Fitting a helical minibinder to an EthD family reductase

A protein surface that mixes flexible, positively charged side chains with small polar groups and aromatic rings poses a problem of balance. A binder has to cover enough of it to hold on, while compensating any polar group that it takes out of water. The target here, an EthD family reductase from Amycolatopsis acidicola, presents such a surface to a 68-residue minibinder. All structures and outcomes are computed, so each verdict reflects a predicted interface score and not a measured affinity.

The target sequence is: MQYCRGLVCQRHRRPTGRTPRMYAVIGLLRKKPGVTTEEFRTWWHEKHVPYVLRNPGVVHYVTYPIDEVRADFDEDKFSDDVHIDGVAVIYYESKEVYRNALESKALKADKAHLQTGVDAEVLYSLPHVHKGTVTP

The starting binder is: QLSYKESFLLAVKKKRKGEDFDKAAKALIKRISGGGNFALALRVHELLYEKDEVTDEDIDEVFEMMDQ

Predicted complex (target, then binder):
């Protein structure tokens, strides 16, 4: 007979305290002066993406070439206050996996290669998924 | 205040010794690409991160590119 308690009618999950939470590394990319948007996107997707794909522990990777920037939701006004040409969102298996990857030749080559084409700011996050799936 | 050539030699010397050259290499690559010489930045990256060994001929090539 299945056991139920109030709003929770579930099988006891196996102890999964060893399942690390995914860790997001988010790059805010600005192309170098004198580089066109097309040149930046070509370097990014043809030259740089392969470096990210070789990193140990990457489980999800999406690039967002920025199409336009608006001042507010559904506003007709464009904004010049946010000058970002691309956003990279990279999920690692865990924060620990990412910290260990920083010692790898692959991630060192990645970060150095990034310097050839952009100026970057990097954000780190423990993401919360509210709808949809980000899977390993 | 190291020149581009001195900075490259520093990174190569660290690599040849098996030392961590990453900080020196990234700083140099950022300087080169910030100055707009993307071909040189890419070549320096390739030599330091993709080749097993940087030869004296490779150093001569980089210096020639820096002189242009």
């Amino acid at each position: 007979m299945q056991y139920c308690r109030g709003l929770v009618c579930q099988r006891h999950r196996r102890p999964t305290g060893r399942t690390p939470r995914m860790y997001a590394v988010i790059g805010l990319l600005r192309k170098k002066p004198g580089v066109t948007t097309e040149e930046f996107r070509t370097w990014w997707h043809e030259k740089h993406v392969p470096y990210v794909l070789r990193n140990p522990g990457v489980v999800h990777y999406v690039t967002y070439p920025i199409d336009e920037v608006r001042a507010d939701f559904d506003e007709d006004k464009f904004s010049d206050d946010v000058h970002i040409d691309g956003v990279a969102v990279i999920y690692y298996e865990s924060k620990e996996v990412y910290r260990n990857a920083l010692e790898s030749k692959a991630l060192k080559a990645d970060k150095a290669h990034l310097q050839t084409g952009v100026d970057a700011e990097v954000l780190y996050s423990l993401p919360h998924v509210h709808k949809g799936t980000v899977t390993p | 205040q190291l020149s581009y050539k001195e900075s490259f030699l520093l990174a190569v010397k660290k690599k040849r010794k098996g030392e961590d050259f990453d900080k020196a290499a990234k700083a140099l690559i950022k300087r080169i690409s910030g100055g707009g010489n993307f071909a040189l930045a890419l070549r320096v990256h390739e030599l330091l991160y993709e080749k097993d060994e940087v030869t004296d001929e490779d150093i001569d090539e980089v210096f020639e590119m820096m002189d242009q």

The binder uses its second and third helices. In helix 2, D22, K26, I29, K30 and S33 follow a target helix from K108 to T116, and S33 also reaches target K32. In helix 3, F38 touches a target loop, A41 and L42 meet target T116, and H45, Y49 and E50 together cover target Y51, R54, A109, A112 and H113. Each mutant carries binder substitutions made in the incumbent, the best design so far, and is compared with it.

Changing I to S at position 29 and L to N at position 42 is predicted to be very harmful. In the incumbent, I29 and L42 close on target T116 from different helices, and I29 also touches target Q115. The mutant cannot be placed with confidence. Loss of nonpolar cover around the threonine is a plausible cause, and the starting design stays.

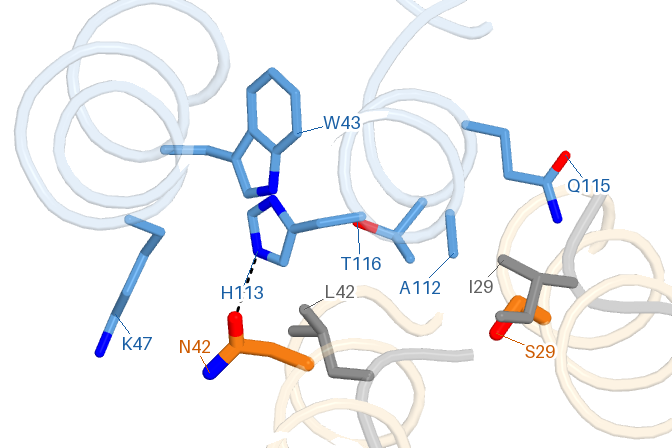
I to S at position 29 and L to N at position 42 near target Q115 and T116, with old side chains gray, new ones orange and target residues blue. These views use one predicted model apiece and draw its polar contacts as dashes; some don't hold up in repeat predictions, and the text doesn't count them.

With F to S at position 38 and H to Q at position 45, predicted binding is greatly reduced. F38 rests against target K32 and V35, whereas serine only grazes target T116. Q45 hydrogen-bonds to target Y51 but lacks the histidine's bonds to the backbone of target A109 and H113. Helix 2 also loses packing on target Q115 and T116, suggesting a disturbance that spreads.

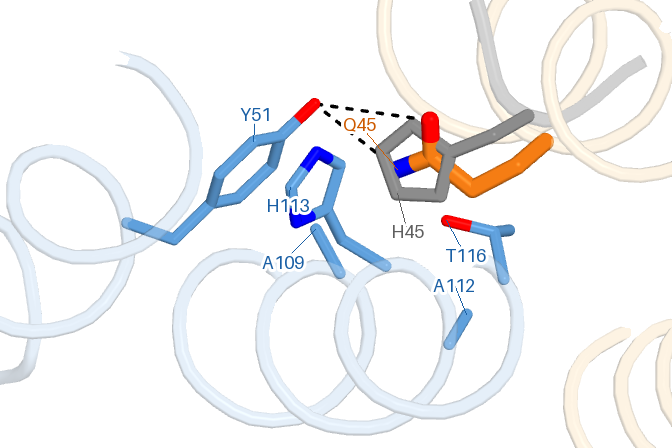
H to Q at position 45, among target Y51, A109, A112 and H113.

The mutant with D to E at position 22 and E to L at position 50 is far inferior by the score. D22 lies against target K108, while E50 hydrogen-bonds to target Y51 and forms a salt bridge with target R54. Leucine can make neither bond, which may explain why no reliable binding arrangement emerges, although the longer acid at position 22 could contribute.

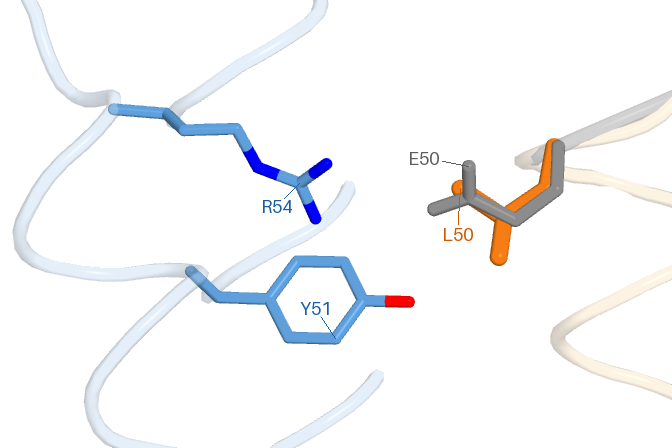
E to L at position 50, laid onto the incumbent's pose beside target Y51 and R54.

Substituting I to T at position 29 and K to S at position 30 sharply reduces predicted binding. Both original side chains touch target Q115, and I29 also meets target T116. The mutant's placement is uncertain, but the shorter, hydroxyl-bearing replacements probably offer too little packing surface.

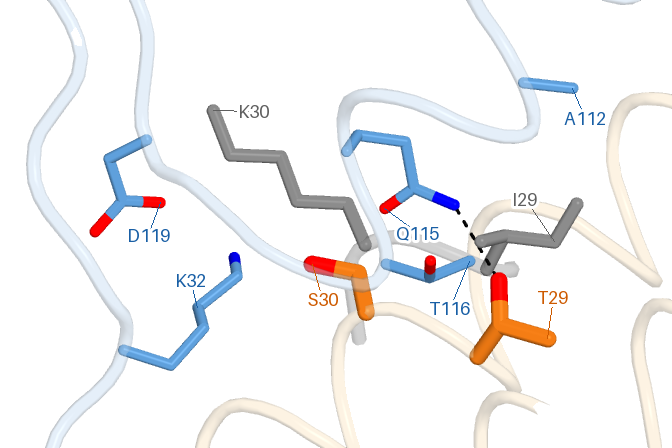
I to T at position 29 and K to S at position 30, near target Q115, T116 and D119.

Together, K to L at position 26 and F to W at position 38 are predicted to be harmless, with no clear gain. Leucine lies against target K111 and A112 just as lysine does. Tryptophan leaves target K32 but keeps V35, reaches target E39, W43 and G117, and hydrogen-bonds to the backbone of target T116. Binder K30, meanwhile, loses contact with target Q115. Broader contact need not make a better design, and neither substitution is kept.

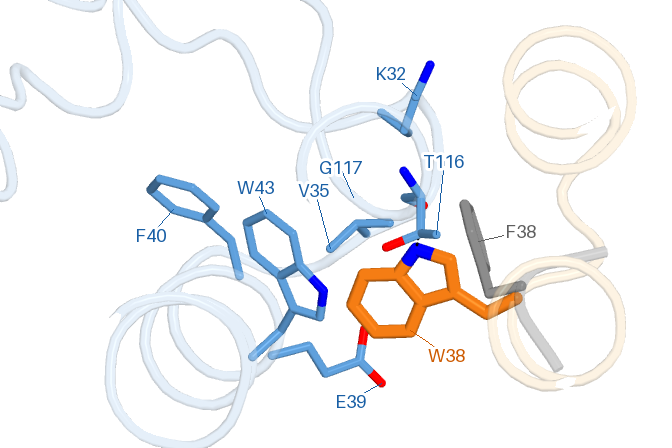
F to W at position 38, with target V35, E39, W43, T116 and G117.

Combining G to E at position 34 with L to N at position 42 is predicted to be strongly harmful. G34 only brushes target K32, and glutamate puts a negative charge near target D119. N42 exchanges leucine's packing on target T116 for a hydrogen bond. Binder K30 gains a salt bridge to target D119, but repulsion, lost packing or both apparently outweigh it.

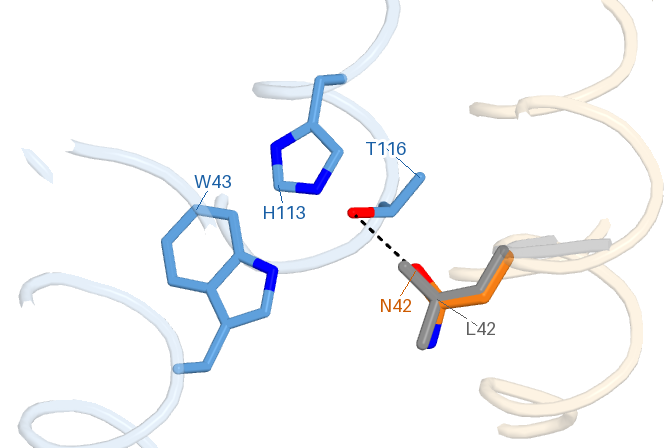
L to N at position 42, beside target W43, H113 and T116.

After D to G at position 20 and A to L at position 41, predicted binding is much reduced. D20, in a binder loop, pairs with target K108, and A41 sits against target T116. Glycine removes the charge and leucine may crowd the threonine, but without a dependable model of the complex both remain conjecture.

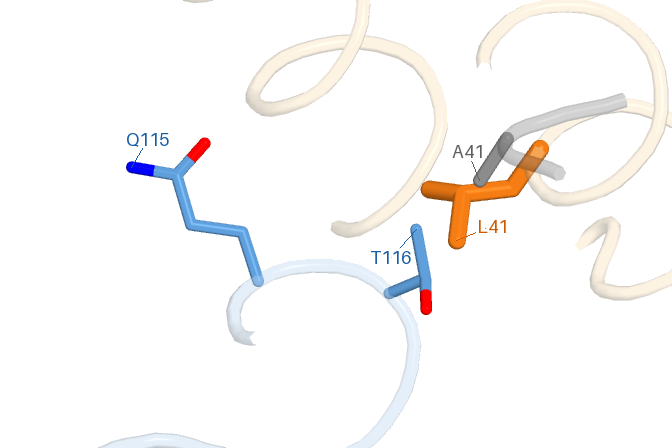
A to L at position 41, next to target Q115 and T116.

Pairing K to Y at position 26 with F to D at position 38 is predicted to be very harmful. Tyrosine keeps lysine's contacts with target K111 and A112 and adds a hydrogen bond to target Q115. Aspartate still touches target K32 but loses V35, while binder I29, S33 and A41 all lose their packing against target T116. The new bond seems a poor exchange for that nonpolar contact.

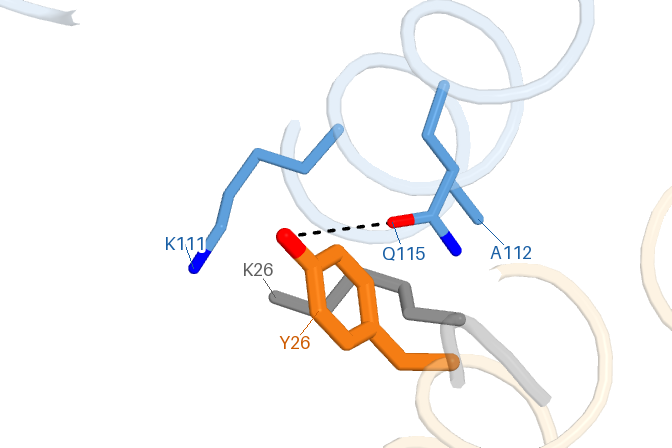
K to Y at position 26, near target K111, A112 and Q115.

The mutant with G to D at position 34 and L to V at position 47 is superior by the score. Where glycine hardly reaches target K32, aspartate forms a salt bridge with it, and binder K30 gains another with target D119. Like charges also approach, binder D34 to target D119 and binder K30 to target K32, yet the cluster seems favorable overall. Position 47 makes no lasting target contact with either side chain, so D34 is the likelier contributor, though it is not tested alone. This mutant becomes the incumbent.

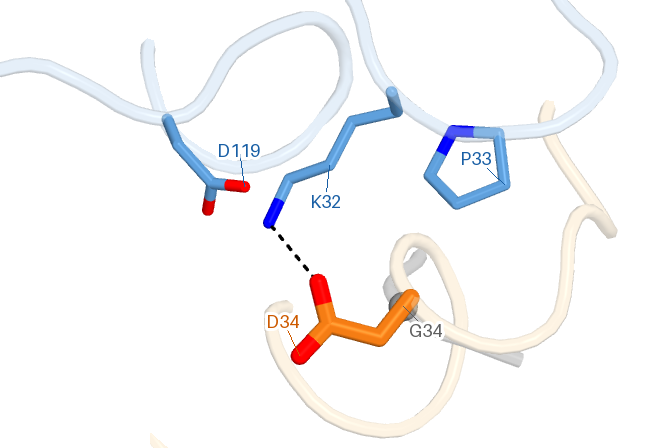
G to D at position 34, with target K32, P33 and D119.

With S to A at position 33 and E to Q at position 50, predicted binding is sharply reduced. Alanine still meets target T116 but lacks serine's hydrogen bonds to target K32 and the backbone of target Q115. Glutamine keeps the hydrogen bond to target Y51, but loses the packing there and the salt bridge to target R54. Neither substitution changes size much, which points to the lost polar bonds as the cause.

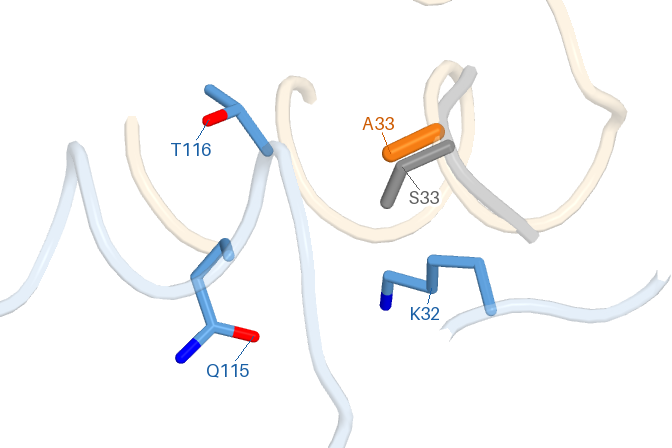
S to A at position 33, beside target K32, Q115 and T116.

Changing K to Y at position 26 and D to E at position 34 gives a mutant far inferior by the score. In this incumbent, K26 touches only target A112, while tyrosine also reaches target K111 and Q115. Glutamate, one methylene longer than aspartate, loses the salt bridge to target K32. Binder D20 regains its pairing with target K108, but K30 parts from target D119 and I29 from target T116. That last loss occurs in both Y26 mutants, so the ring may share the blame with the longer acid.

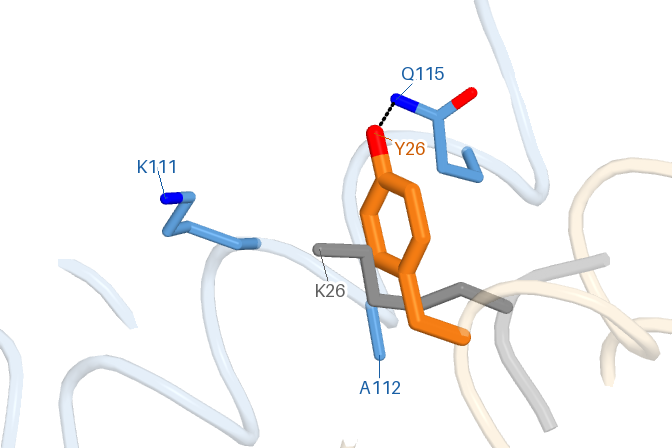
K to Y at position 26, alongside target K111, A112 and Q115.

The combination of I to L at position 29 and Y to H at position 49 is predicted to be severely harmful. I29 fits against target Q115 and T116, and Y49 covers target K108, A109 and A112. Leucine branches differently and histidine is a smaller, more polar ring, so either might spoil the fit, but the modelled complex is too uncertain to tell.

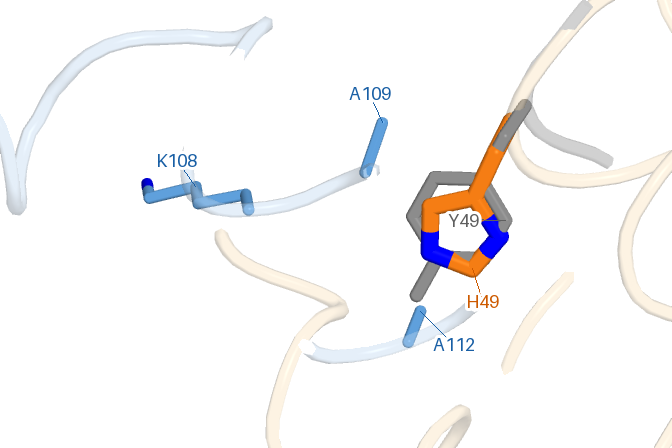
Y to H at position 49, near target K108, A109 and A112.

When D to V at position 22 accompanies E to K at position 50, predicted binding is greatly reduced. Valine removes an acid beside target K108, and lysine puts a positive charge where glutamate pairs with target R54. No trustworthy placement results, plausibly because both substitutions suit a basic surface poorly.

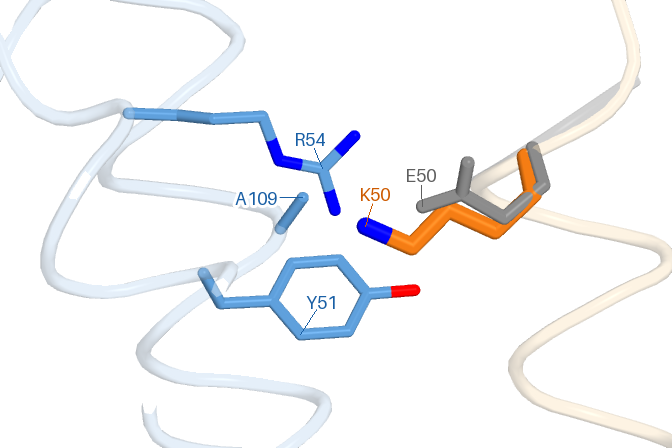
E to K at position 50, laid onto the incumbent's pose near target Y51, R54 and A109.

Substituting L to V at position 42 and E to F at position 50 is predicted to be very harmful. L42 now contacts target K47 as well as T116, and the shorter valine may not span them. Phenylalanine could lie against target Y51, but cannot replace glutamate's hydrogen bond or salt bridge. The mutant's own contacts remain unresolved.

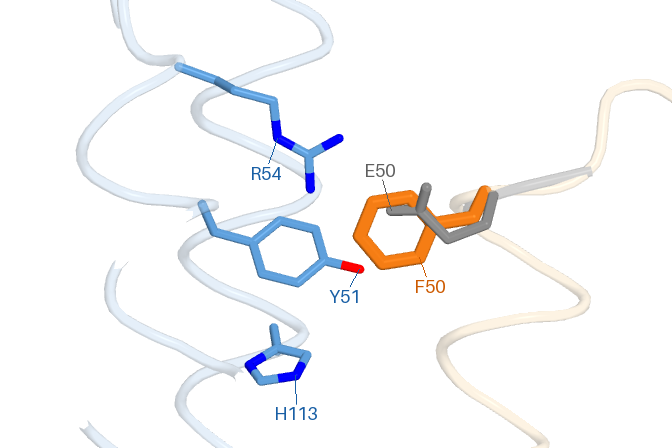
E to F at position 50, laid onto the incumbent's pose with target Y51, R54 and H113.

A mutant carrying S to M at position 33 and D to E at position 52 is much inferior by the score, and its position on the target is unclear. D52, in a binder loop, only grazes target K105. The likelier culprit is methionine, which lacks the hydroxyl that bonds to target K32 and Q115 and may be too large for serine's place.

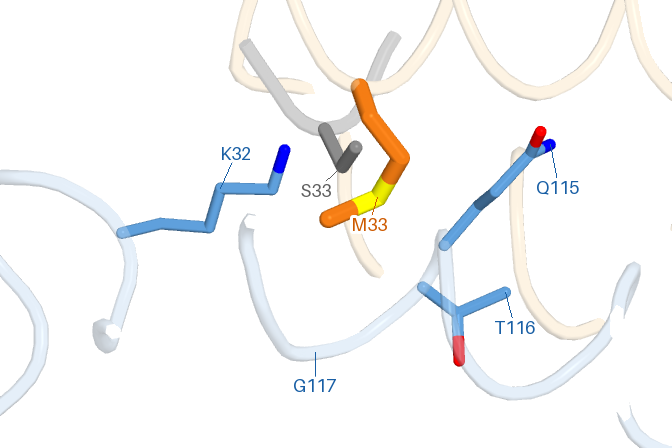
S to M at position 33, among target K32, Q115, T116 and G117.

With K to R at position 26 and F to M at position 38, predicted binding is improved. Arginine keeps lysine's contact with target A112 and also lies against target K111, despite their like charges. F38 in this incumbent touches target V35, W43 and T116, and methionine retains the first two. A flexible chain may fit that patch more comfortably than a ring, but the contacts do not clearly explain the gain. Both substitutions pass into the incumbent.

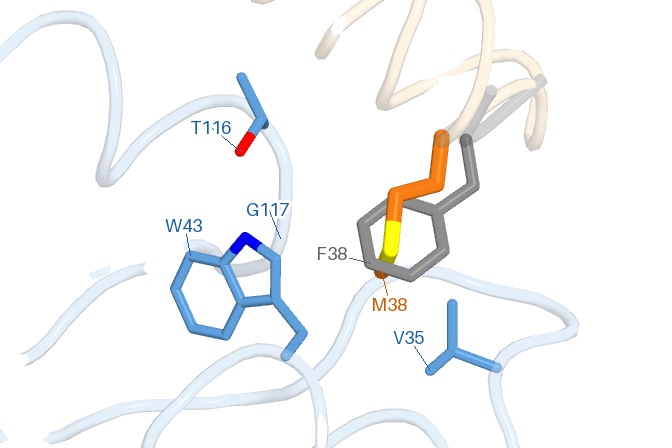
F to M at position 38, with target V35, W43, T116 and G117.

Changing R to H at position 26 and S to Q at position 33 is predicted to be strongly harmful. Histidine may not match arginine's reach along target K111 and A112, and glutamine is probably too long to reproduce serine's bonds to target K32 and Q115. The mutant has no well-defined placement, and the incumbent stands.

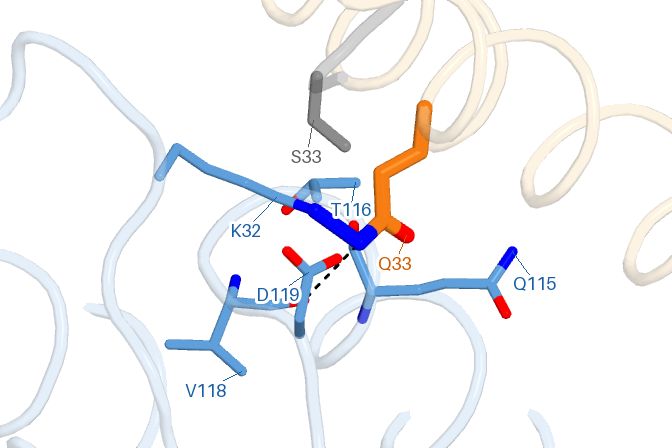
S to Q at position 33, near target K32, Q115, T116 and D119.

The best design therefore carries K to R at position 26, G to D at position 34, F to M at position 38 and L to V at position 47. It is far superior to the start by the score, and its interface is predicted with confidence.

Its sequence is: QLSYKESFLLAVKKKRKGEDFDKAARALIKRISDGGNMALALRVHEVLYEKDEVTDEDIDEVFEMMDQ

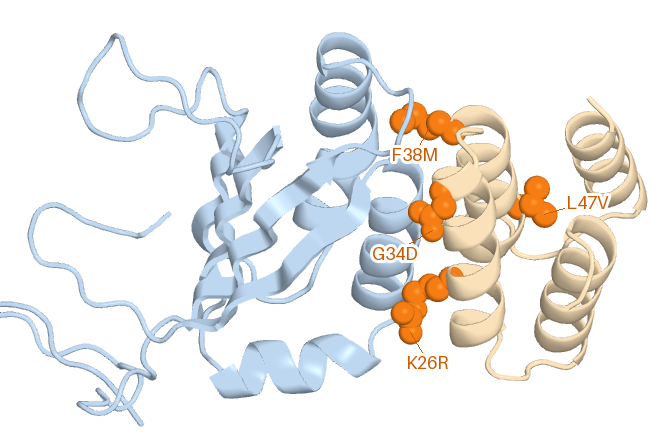
The whole final complex, with the target pale blue, the binder pale orange and the side chains that differ from the start as orange spheres.

The predictions favor a binder that surrounds target T116 with closely fitted nonpolar side chains: isoleucine at position 29, a small alanine at 41 and leucine at 42. Beside them, position 38 suits a large nonpolar residue against target V35 and W43, with methionine in the best design, and Y49 covers target A109 and A112. The polar anchors are binder S33, bonded to target K32 and the Q115 backbone, H45, bonded to the backbone of target A109 and H113, and E50, joined to target Y51 and R54. At the rim, the predictions favor binder D34 and K30 opposite target K32 and D119, and a long side chain such as arginine at position 26.

Because the substitutions come in pairs, each positional preference is an inference. With that caution, the predictions argue against polar residues at 29, 38 and 42, added bulk at 33 and 41, rings at 26, a longer acid at 34 and any loss of negative charge at 50. Even conservative exchanges appear in far inferior mutants, so this surface seems to select for length and shape as well as chemical class.